# Antibody variants against a polymerase beta nucleotidyltransferase domain-containing protein

The target is a polymerase beta nucleotidyltransferase domain-containing protein from Eubacteriales.

Target sequence: MSEQIYSLDEIFAAVLPLLKKYHAERAILFGSYARQEADAASDIDLLVVGGKDFDLTDVLCIAEELHCALGKPVDVYELREINPQSALYDAILAEGVQIA

Starting antibody Fv, numbered sequentially along each chain: VH: EVQLVESGGGLVQPGGSLRLSCAASGFDILKYEMNWVRQAPGKGLEWVGEIEPLLLNSTTHYAESVKGRFTISRDDSKNSLYLQMNSLKTEDTAVYYCARLNEEYSGGNLPKLGLDPWGQGTTVTVSS VL: DIVMTQTPLSLSVTPGQPASISCKSSQSLLDADGINDLNWVLQKPGQSPQRLIYEASNRDSGVPDRFSGSGSGTDFTLKISRVEAEDVGVYYCMQDYDLITFGQGTKLEIK

Modelled complex:
């Protein structure tokens, strides 16, 4: 497991080719990295907005490729998987930062 | 209790501008598609335009009759929707309603459930 | 644009009698999940529009069971089994499949 605290630019560089590969439209960072409160133990939390060509089952593939590239777990969600009434949706609205 | 209240209507001359407001309470306006609908005197309902939820990048769409003249926006801090109307014409005379496209999350899907709630409307009169 | 065509545009009904309103769309409103994106909206005299029926056949909360919606694809019907005085107003069909469009409205009157 990487002990590194990544910059937004480093996360962007890892994410951008995967958006192309999996036909996703946008990526939004949330959680401790978006709040600029991440430490070495923090996971990376990512929302993918997939669009019409995106296969929802590819969320797991994106998460695994990012884990390999960054050496730490990346939690990946797709917008259609998130209940608008949930605390998770609220957190993304409040703190989300579009990185791609 | 979910509620929408429009304001800002009035009398304006052709070619003029007016900004309508729609204050939302009981729900977060950023989470829903919001729509403007108008009704000219003695006429039926006509869709004016929409703004999509924030997480869908707040994309806007407009009826052809208003495209290029009207702009929909919102202010997150005030939980409010706006309609900026420019280059107004007499045919824009109407009662203007805001309405929320209702959606209910069910099993990983978010089907459309029509417009609910509607506001009470604000009257715009475009006349010389 | 999806064109919505209502018939009739006006109805005069004796209280206690049935009423039926037809709505036809220029293209199918059946979405990928098998749901018809067709709604009925009522505007009572002097009031704002209000949702009556959504997804072609689901009554909104508080709508009496004498109202029923049916149909699929391009052909839809709103029925009132026994018209009451409180039912007067203008009924619109509305699609929310691709953007939003309304039918012309059907004015329901008593007598």

All structures here are computed, and every outcome is an assessment of a modelled interface rather than a measurement.

## 1. Heavy-chain p.Asp28Ile + p.Pro53Leu + p.Ser58Gly

In the starting design, heavy-chain Asp28 grazes target Leu93, Pro53 grazes target Tyr89, and Ser58 has no consistent contact. What happens when all three change?

Result: A large predicted loss, so the start remains the working design. The antibody cannot be placed reliably on the target. Losing proline may disturb the shape of CDR-H2, but this variant cannot separate the substitutions.

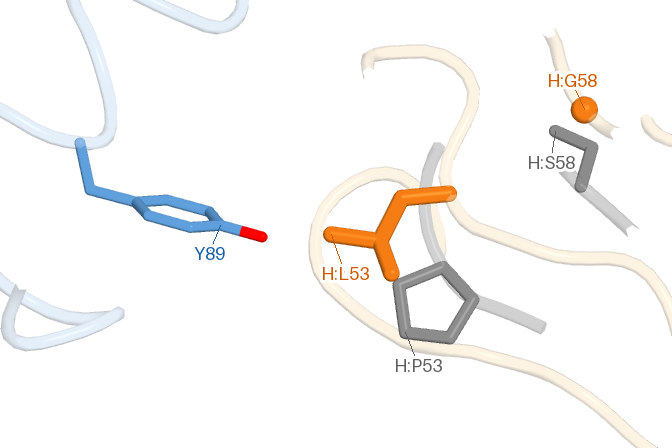
Heavy-chain p.Pro53Leu + p.Ser58Gly near target Tyr89, with old side chains gray, new ones orange and target residues blue. These views use one predicted model apiece and draw its polar contacts as dashes; some don't hold up in repeat predictions, and the text doesn't count them.

## 2. Heavy-chain p.Gly108Arg

Heavy-chain Gly108, in CDR-H3, only just reaches target Arg80. What does a long, positively charged side chain do here?

Result: Predicted binding is essentially unchanged, and glycine stays. Arginine brushes target Asp55, Leu56 and Glu81, while heavy-chain Leu56 gains contact with target Val49. No salt bridge forms with either acid, which may explain the neutral outcome.

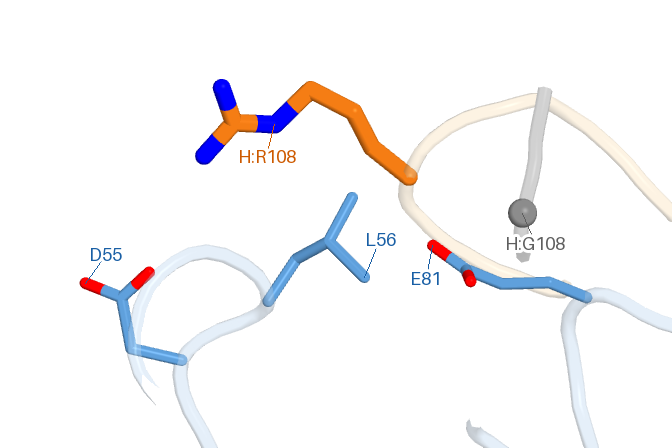
Heavy-chain p.Gly108Arg near target Asp55, Leu56 and Glu81, with the old binder superimposed on the new pose.

## 3. Heavy-chain p.Asp28Phe + p.Leu55Met + p.Gly108Trp

Heavy-chain Leu55, in CDR-H2, nestles among target Leu79, Tyr89, Ile92 and Leu93, and its backbone hydrogen-bonds to target Arg26. Heavy-chain Asp28 and Gly108 make only marginal contacts. How do three hydrophobic replacements fare?

Result: The variant is expected to reduce affinity sharply and is set aside. No dependable binding pose emerges. The added bulk or the loss of leucine's fit could be responsible.

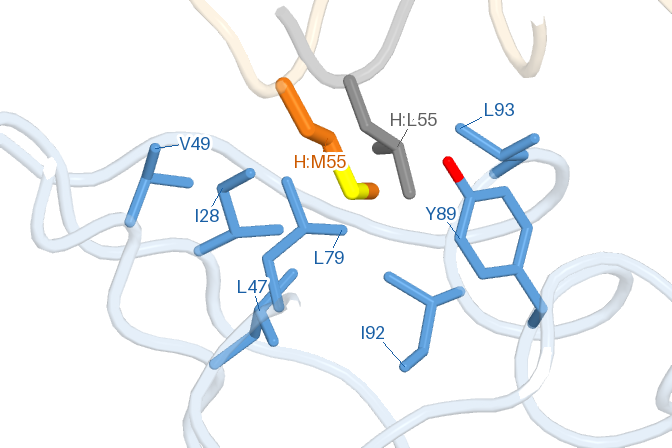
Heavy-chain p.Leu55Met among target Ile28, Leu47, Val49, Leu79, Tyr89, Ile92 and Leu93.

## 4. Heavy-chain p.Leu56Tyr

Heavy-chain Leu56, also in CDR-H2, rests against target Leu79. How does tyrosine compare?

Result: The predicted effect is positive, and Tyr56 enters the working design. It keeps the contact with target Leu79 and adds Val49, on a target strand. In this setting, the ring probably covers more hydrophobic surface.

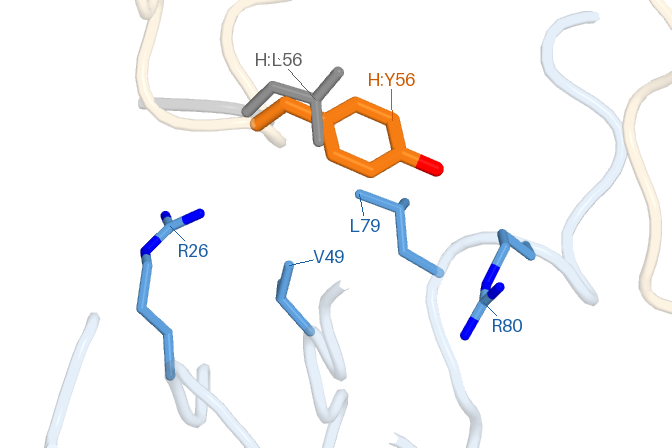
Heavy-chain p.Leu56Tyr with target Arg26, Val49, Leu79 and Arg80.

## 5. Light-chain p.Asp33Asn

Light-chain Asp33, in CDR-L1, makes no lasting contact with the target. Does removing its charge matter?

Result: The predicted effect is neutral, and the substitution is not kept. Asparagine also fails to engage the target, so the charge seems unimportant in this pose.

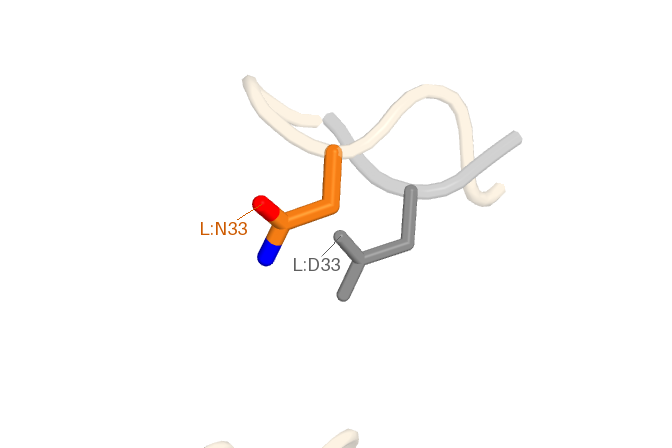
Light-chain p.Asp33Asn, with no target residue close enough to draw.

## 6. Heavy-chain p.Pro53Trp

Heavy-chain Pro53 makes glancing contact with target Tyr89. What follows from placing a large aromatic residue there?

Result: This is a far poorer predicted binder, and proline stays. The model finds no trustworthy placement for the antibody. Tryptophan may crowd the site or alter a loop shape that proline supports.

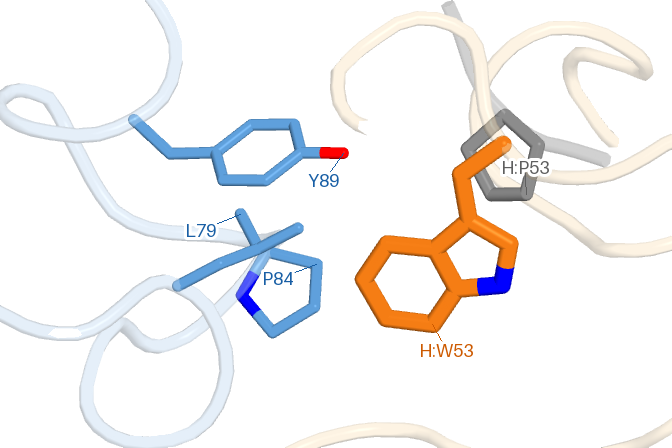
Heavy-chain p.Pro53Trp with target Leu79, Pro84 and Tyr89.

## 7. Heavy-chain p.Leu55Phe + p.Asn57Tyr + p.Tyr105Trp

Heavy-chain Leu55 occupies the hydrophobic patch around target Tyr89, and Asn57 lies against target Arg26. In CDR-H3, Tyr105 now contacts target Glu81, Ile82 and Asn83 and hydrogen-bonds to the Glu81 backbone. What do larger, aromatic side chains do at these positions?

Result: They are predicted to weaken binding greatly and are dropped. The pose is too uncertain to reveal contacts. Crowding is plausible, although no single substitution can be blamed.

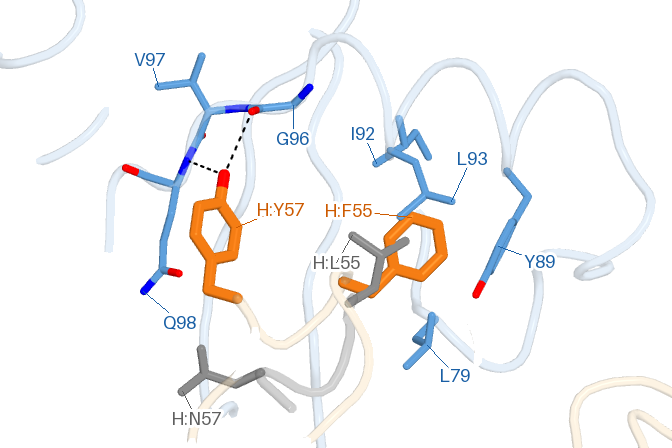
Heavy-chain p.Leu55Phe + p.Asn57Tyr with target residues including Leu79, Tyr89, Ile92 and Leu93.

## 8. Heavy-chain p.Tyr56Phe

Heavy-chain Tyr56 lies across target Val49 and Leu79. What happens without its hydroxyl?

Result: The predicted effect is negative, so tyrosine stays. Phenylalanine keeps both contacts, and heavy-chain Leu110 gains one with target Arg80, but heavy-chain Tyr105 loses its hydrogen bond to target Glu81. The hydroxyl may therefore matter indirectly, through how the antibody sits.

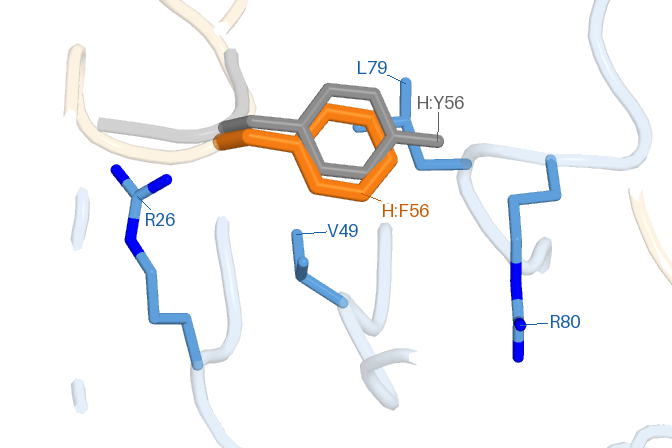
Heavy-chain p.Tyr56Phe with target Arg26, Val49, Leu79 and Arg80.

## 9. Heavy-chain p.Pro53Gly

Heavy-chain Pro53 still just reaches target Tyr89. How does the smallest residue behave in its place?

Result: A predicted loss, and proline is retained. Glycine makes no consistent target contact. Since both larger and smaller replacements fare worse, proline probably contributes by restraining CDR-H2.

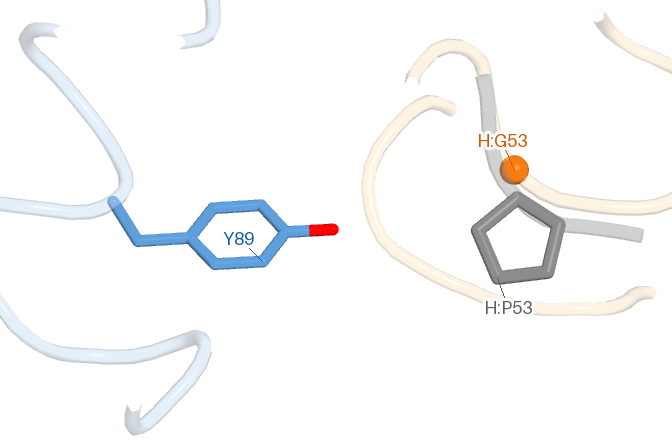
Heavy-chain p.Pro53Gly beside target Tyr89.

## 10. Heavy-chain p.Asn57Gly

Heavy-chain Asn57, in CDR-H2, leans on target Arg26. What is the effect of removing its side chain?

Result: The substitution is expected to enhance affinity and joins the working design. Glycine only skims target Arg26, so the contacts do not explain the gain. It may ease backbone strain or local crowding.

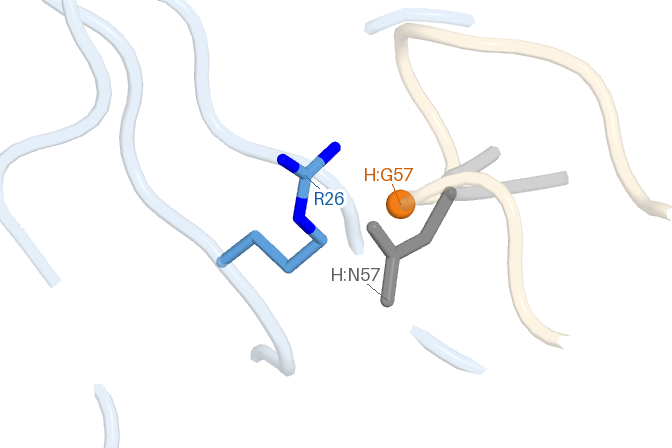
Heavy-chain p.Asn57Gly beside target Arg26.

## 11. Light-chain p.Asp33Asn + p.Asp37Tyr + p.Asp96Ser

Light-chain Asp33 and Asp37, in CDR-L1, and Asp96, in CDR-L3, all lack stable target contacts. What if all three become uncharged?

Result: A predicted gain, and all three substitutions are carried forward. The pose shifts. Light-chain Asn33 hydrogen-bonds to the backbones of target Phe54 and Leu56 and rests against the latter. Light-chain Tyr37 lies against target Lys52, which Ser96 brushes.

In the heavy chain, Tyr32, Leu55 and Tyr105 gain contacts with target Pro84, Ile28 and Arg80, respectively, while the hydrogen bonds to target Gln85 and Glu81 disappear. Shedding negative charge may let the light chain approach a target loop that carries Asp53 and Asp55. Light-chain p.Asp33Asn alone is neutral in variant 5, and the credit here belongs to the set.

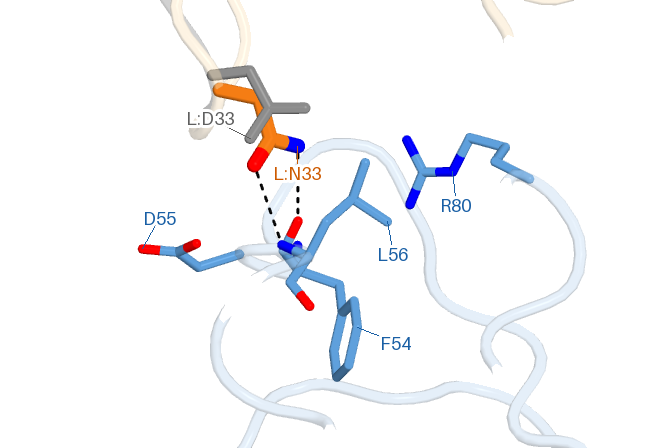
Light-chain p.Asp33Asn near target Phe54, Asp55, Leu56 and Arg80, with the old binder superimposed on the new pose.

## 12. Heavy-chain p.Tyr105Asn

Heavy-chain Tyr105 now sits against target Arg80. How does a smaller polar residue compare?

Result: Predicted affinity holds about level, and tyrosine stays. Asparagine keeps the contact and hydrogen-bonds to the backbone of target Arg80, while heavy-chain Leu110 gains contact with target Pro84. These additions may offset the missing ring.

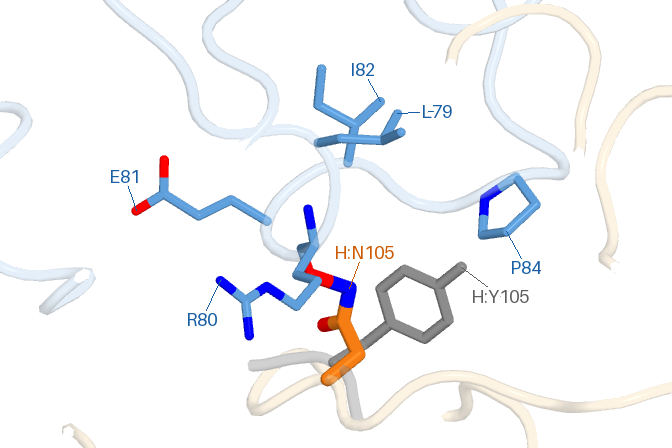
Heavy-chain p.Tyr105Asn with target Leu79, Arg80, Glu81, Ile82 and Pro84.

## 13. Light-chain p.Tyr97Glu

Light-chain Tyr97, in CDR-L3, lies against target Lys52 and hydrogen-bonds to it through its own backbone. What does an acidic residue do beside this lysine?

Result: The variant is a poorer predicted binder and is not kept. Glutamate scarcely reaches target Lys52, loses the hydrogen bond and forms no salt bridge. The ring's broad surface seems more useful here than an opposite charge.

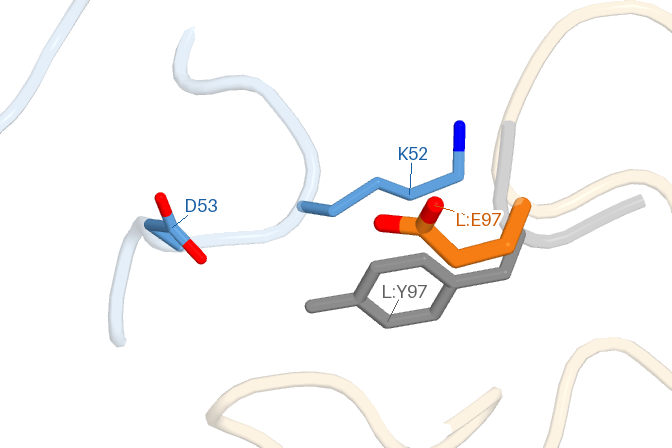
Light-chain p.Tyr97Glu with target Lys52 and Asp53.

## 14. Heavy-chain p.Leu55Ile + p.Tyr56Met + p.Leu110Asp

Heavy-chain Leu55 contacts target Ile28, Leu79, Tyr89, Ile92 and Leu93 and hydrogen-bonds to Arg26. Heavy-chain Tyr56 covers target Val49 and Leu79, and Leu110, in CDR-H3, meets target Asn83. What is the net effect of replacing all three?

Result: Little change is predicted, and the working design stands. Ile55 retains only target Leu79, Tyr89 and Ile92, whereas Met56 keeps both of tyrosine's partners and adds target Arg26. Heavy-chain Asp110 disengages, and Lys31 loses target Leu93. The added contact may offset the losses, but individual effects are unresolved.

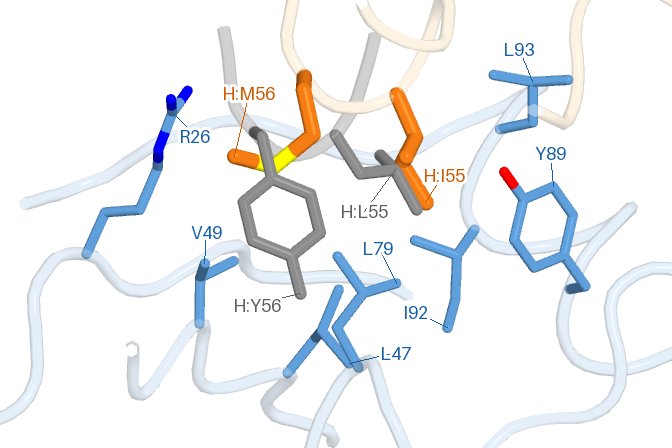
Heavy-chain p.Leu55Ile + p.Tyr56Met with target residues including Arg26, Val49, Leu79, Tyr89 and Ile92.

## 15. Heavy-chain p.Tyr56Leu

Heavy-chain Tyr56 still contacts target Val49 and Leu79. How does the starting leucine fare in the present surroundings?

Result: It is predicted to strengthen binding and is adopted. Leucine keeps both contacts, adds target Arg26 and hydrogen-bonds to it through its own backbone. Heavy-chain Glu52 gains a salt bridge with target Arg26, and Ser106 a backbone-to-backbone hydrogen bond with target Arg80. Heavy-chain Lys31 loses target Leu93, and Leu55 loses target Leu79.

The preference in variant 4 is thus reversed. Neighboring Gly57, the shifted pose or both probably change which side chain fits.

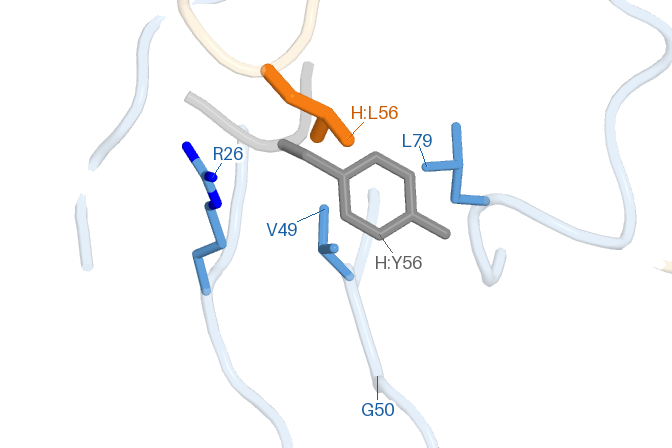
Heavy-chain p.Tyr56Leu with target Arg26, Val49, Gly50 and Leu79.

## What this target wants from a binder

Variant 15 is the best design overall and a far better predicted binder than the start. It carries heavy-chain p.Asn57Gly and light-chain p.Asp33Asn + p.Asp37Tyr + p.Asp96Ser, and its interface is modelled with confidence.

Final sequence: VH: EVQLVESGGGLVQPGGSLRLSCAASGFDILKYEMNWVRQAPGKGLEWVGEIEPLLLGSTTHYAESVKGRFTISRDDSKNSLYLQMNSLKTEDTAVYYCARLNEEYSGGNLPKLGLDPWGQGTTVTVSS VL: DIVMTQTPLSLSVTPGQPASISCKSSQSLLDANGINYLNWVLQKPGQSPQRLIYEASNRDSGVPDRFSGSGSGTDFTLKISRVEAEDVGVYYCMQSYDLITFGQGTKLEIK

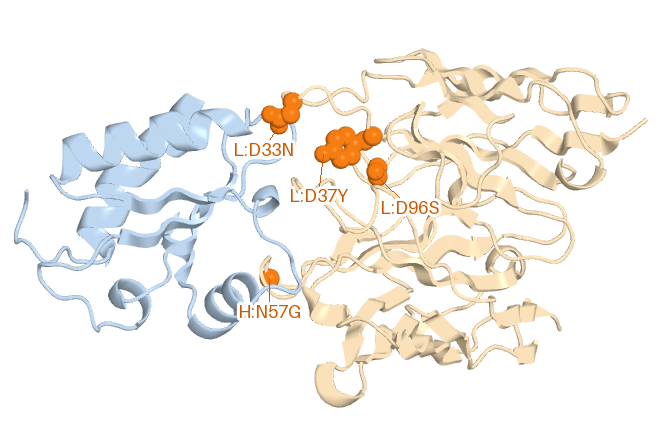
The final complex, with the target pale blue, the binder pale orange and side chains that differ from the start as orange spheres.

The predictions favor heavy-chain leucines at 54, 55 and 56 against the hydrophobic surface of target Val49, Leu79, Tyr89, Ile92 and Leu93. They are best flanked by rigid Pro53 and small Gly57, and the choice at 56 depends on its surroundings. Heavy-chain Lys31 and Glu52 supply charges opposite target Asp90 and Arg26. CDR-H3 meets target Arg80, with either tyrosine or asparagine tolerated at 105.

In the light chain, the models prefer uncharged Asn33, Tyr37 and Ser96 as a group, facing target residues 52 to 56. They also favor aromatic Tyr97 against target Lys52, and show light-chain Asp31 forming a salt bridge with target Arg80.

The predictions argue against replacing heavy-chain Pro53, trading light-chain Tyr97 for glutamate, or introducing several bulky heavy-chain residues at once.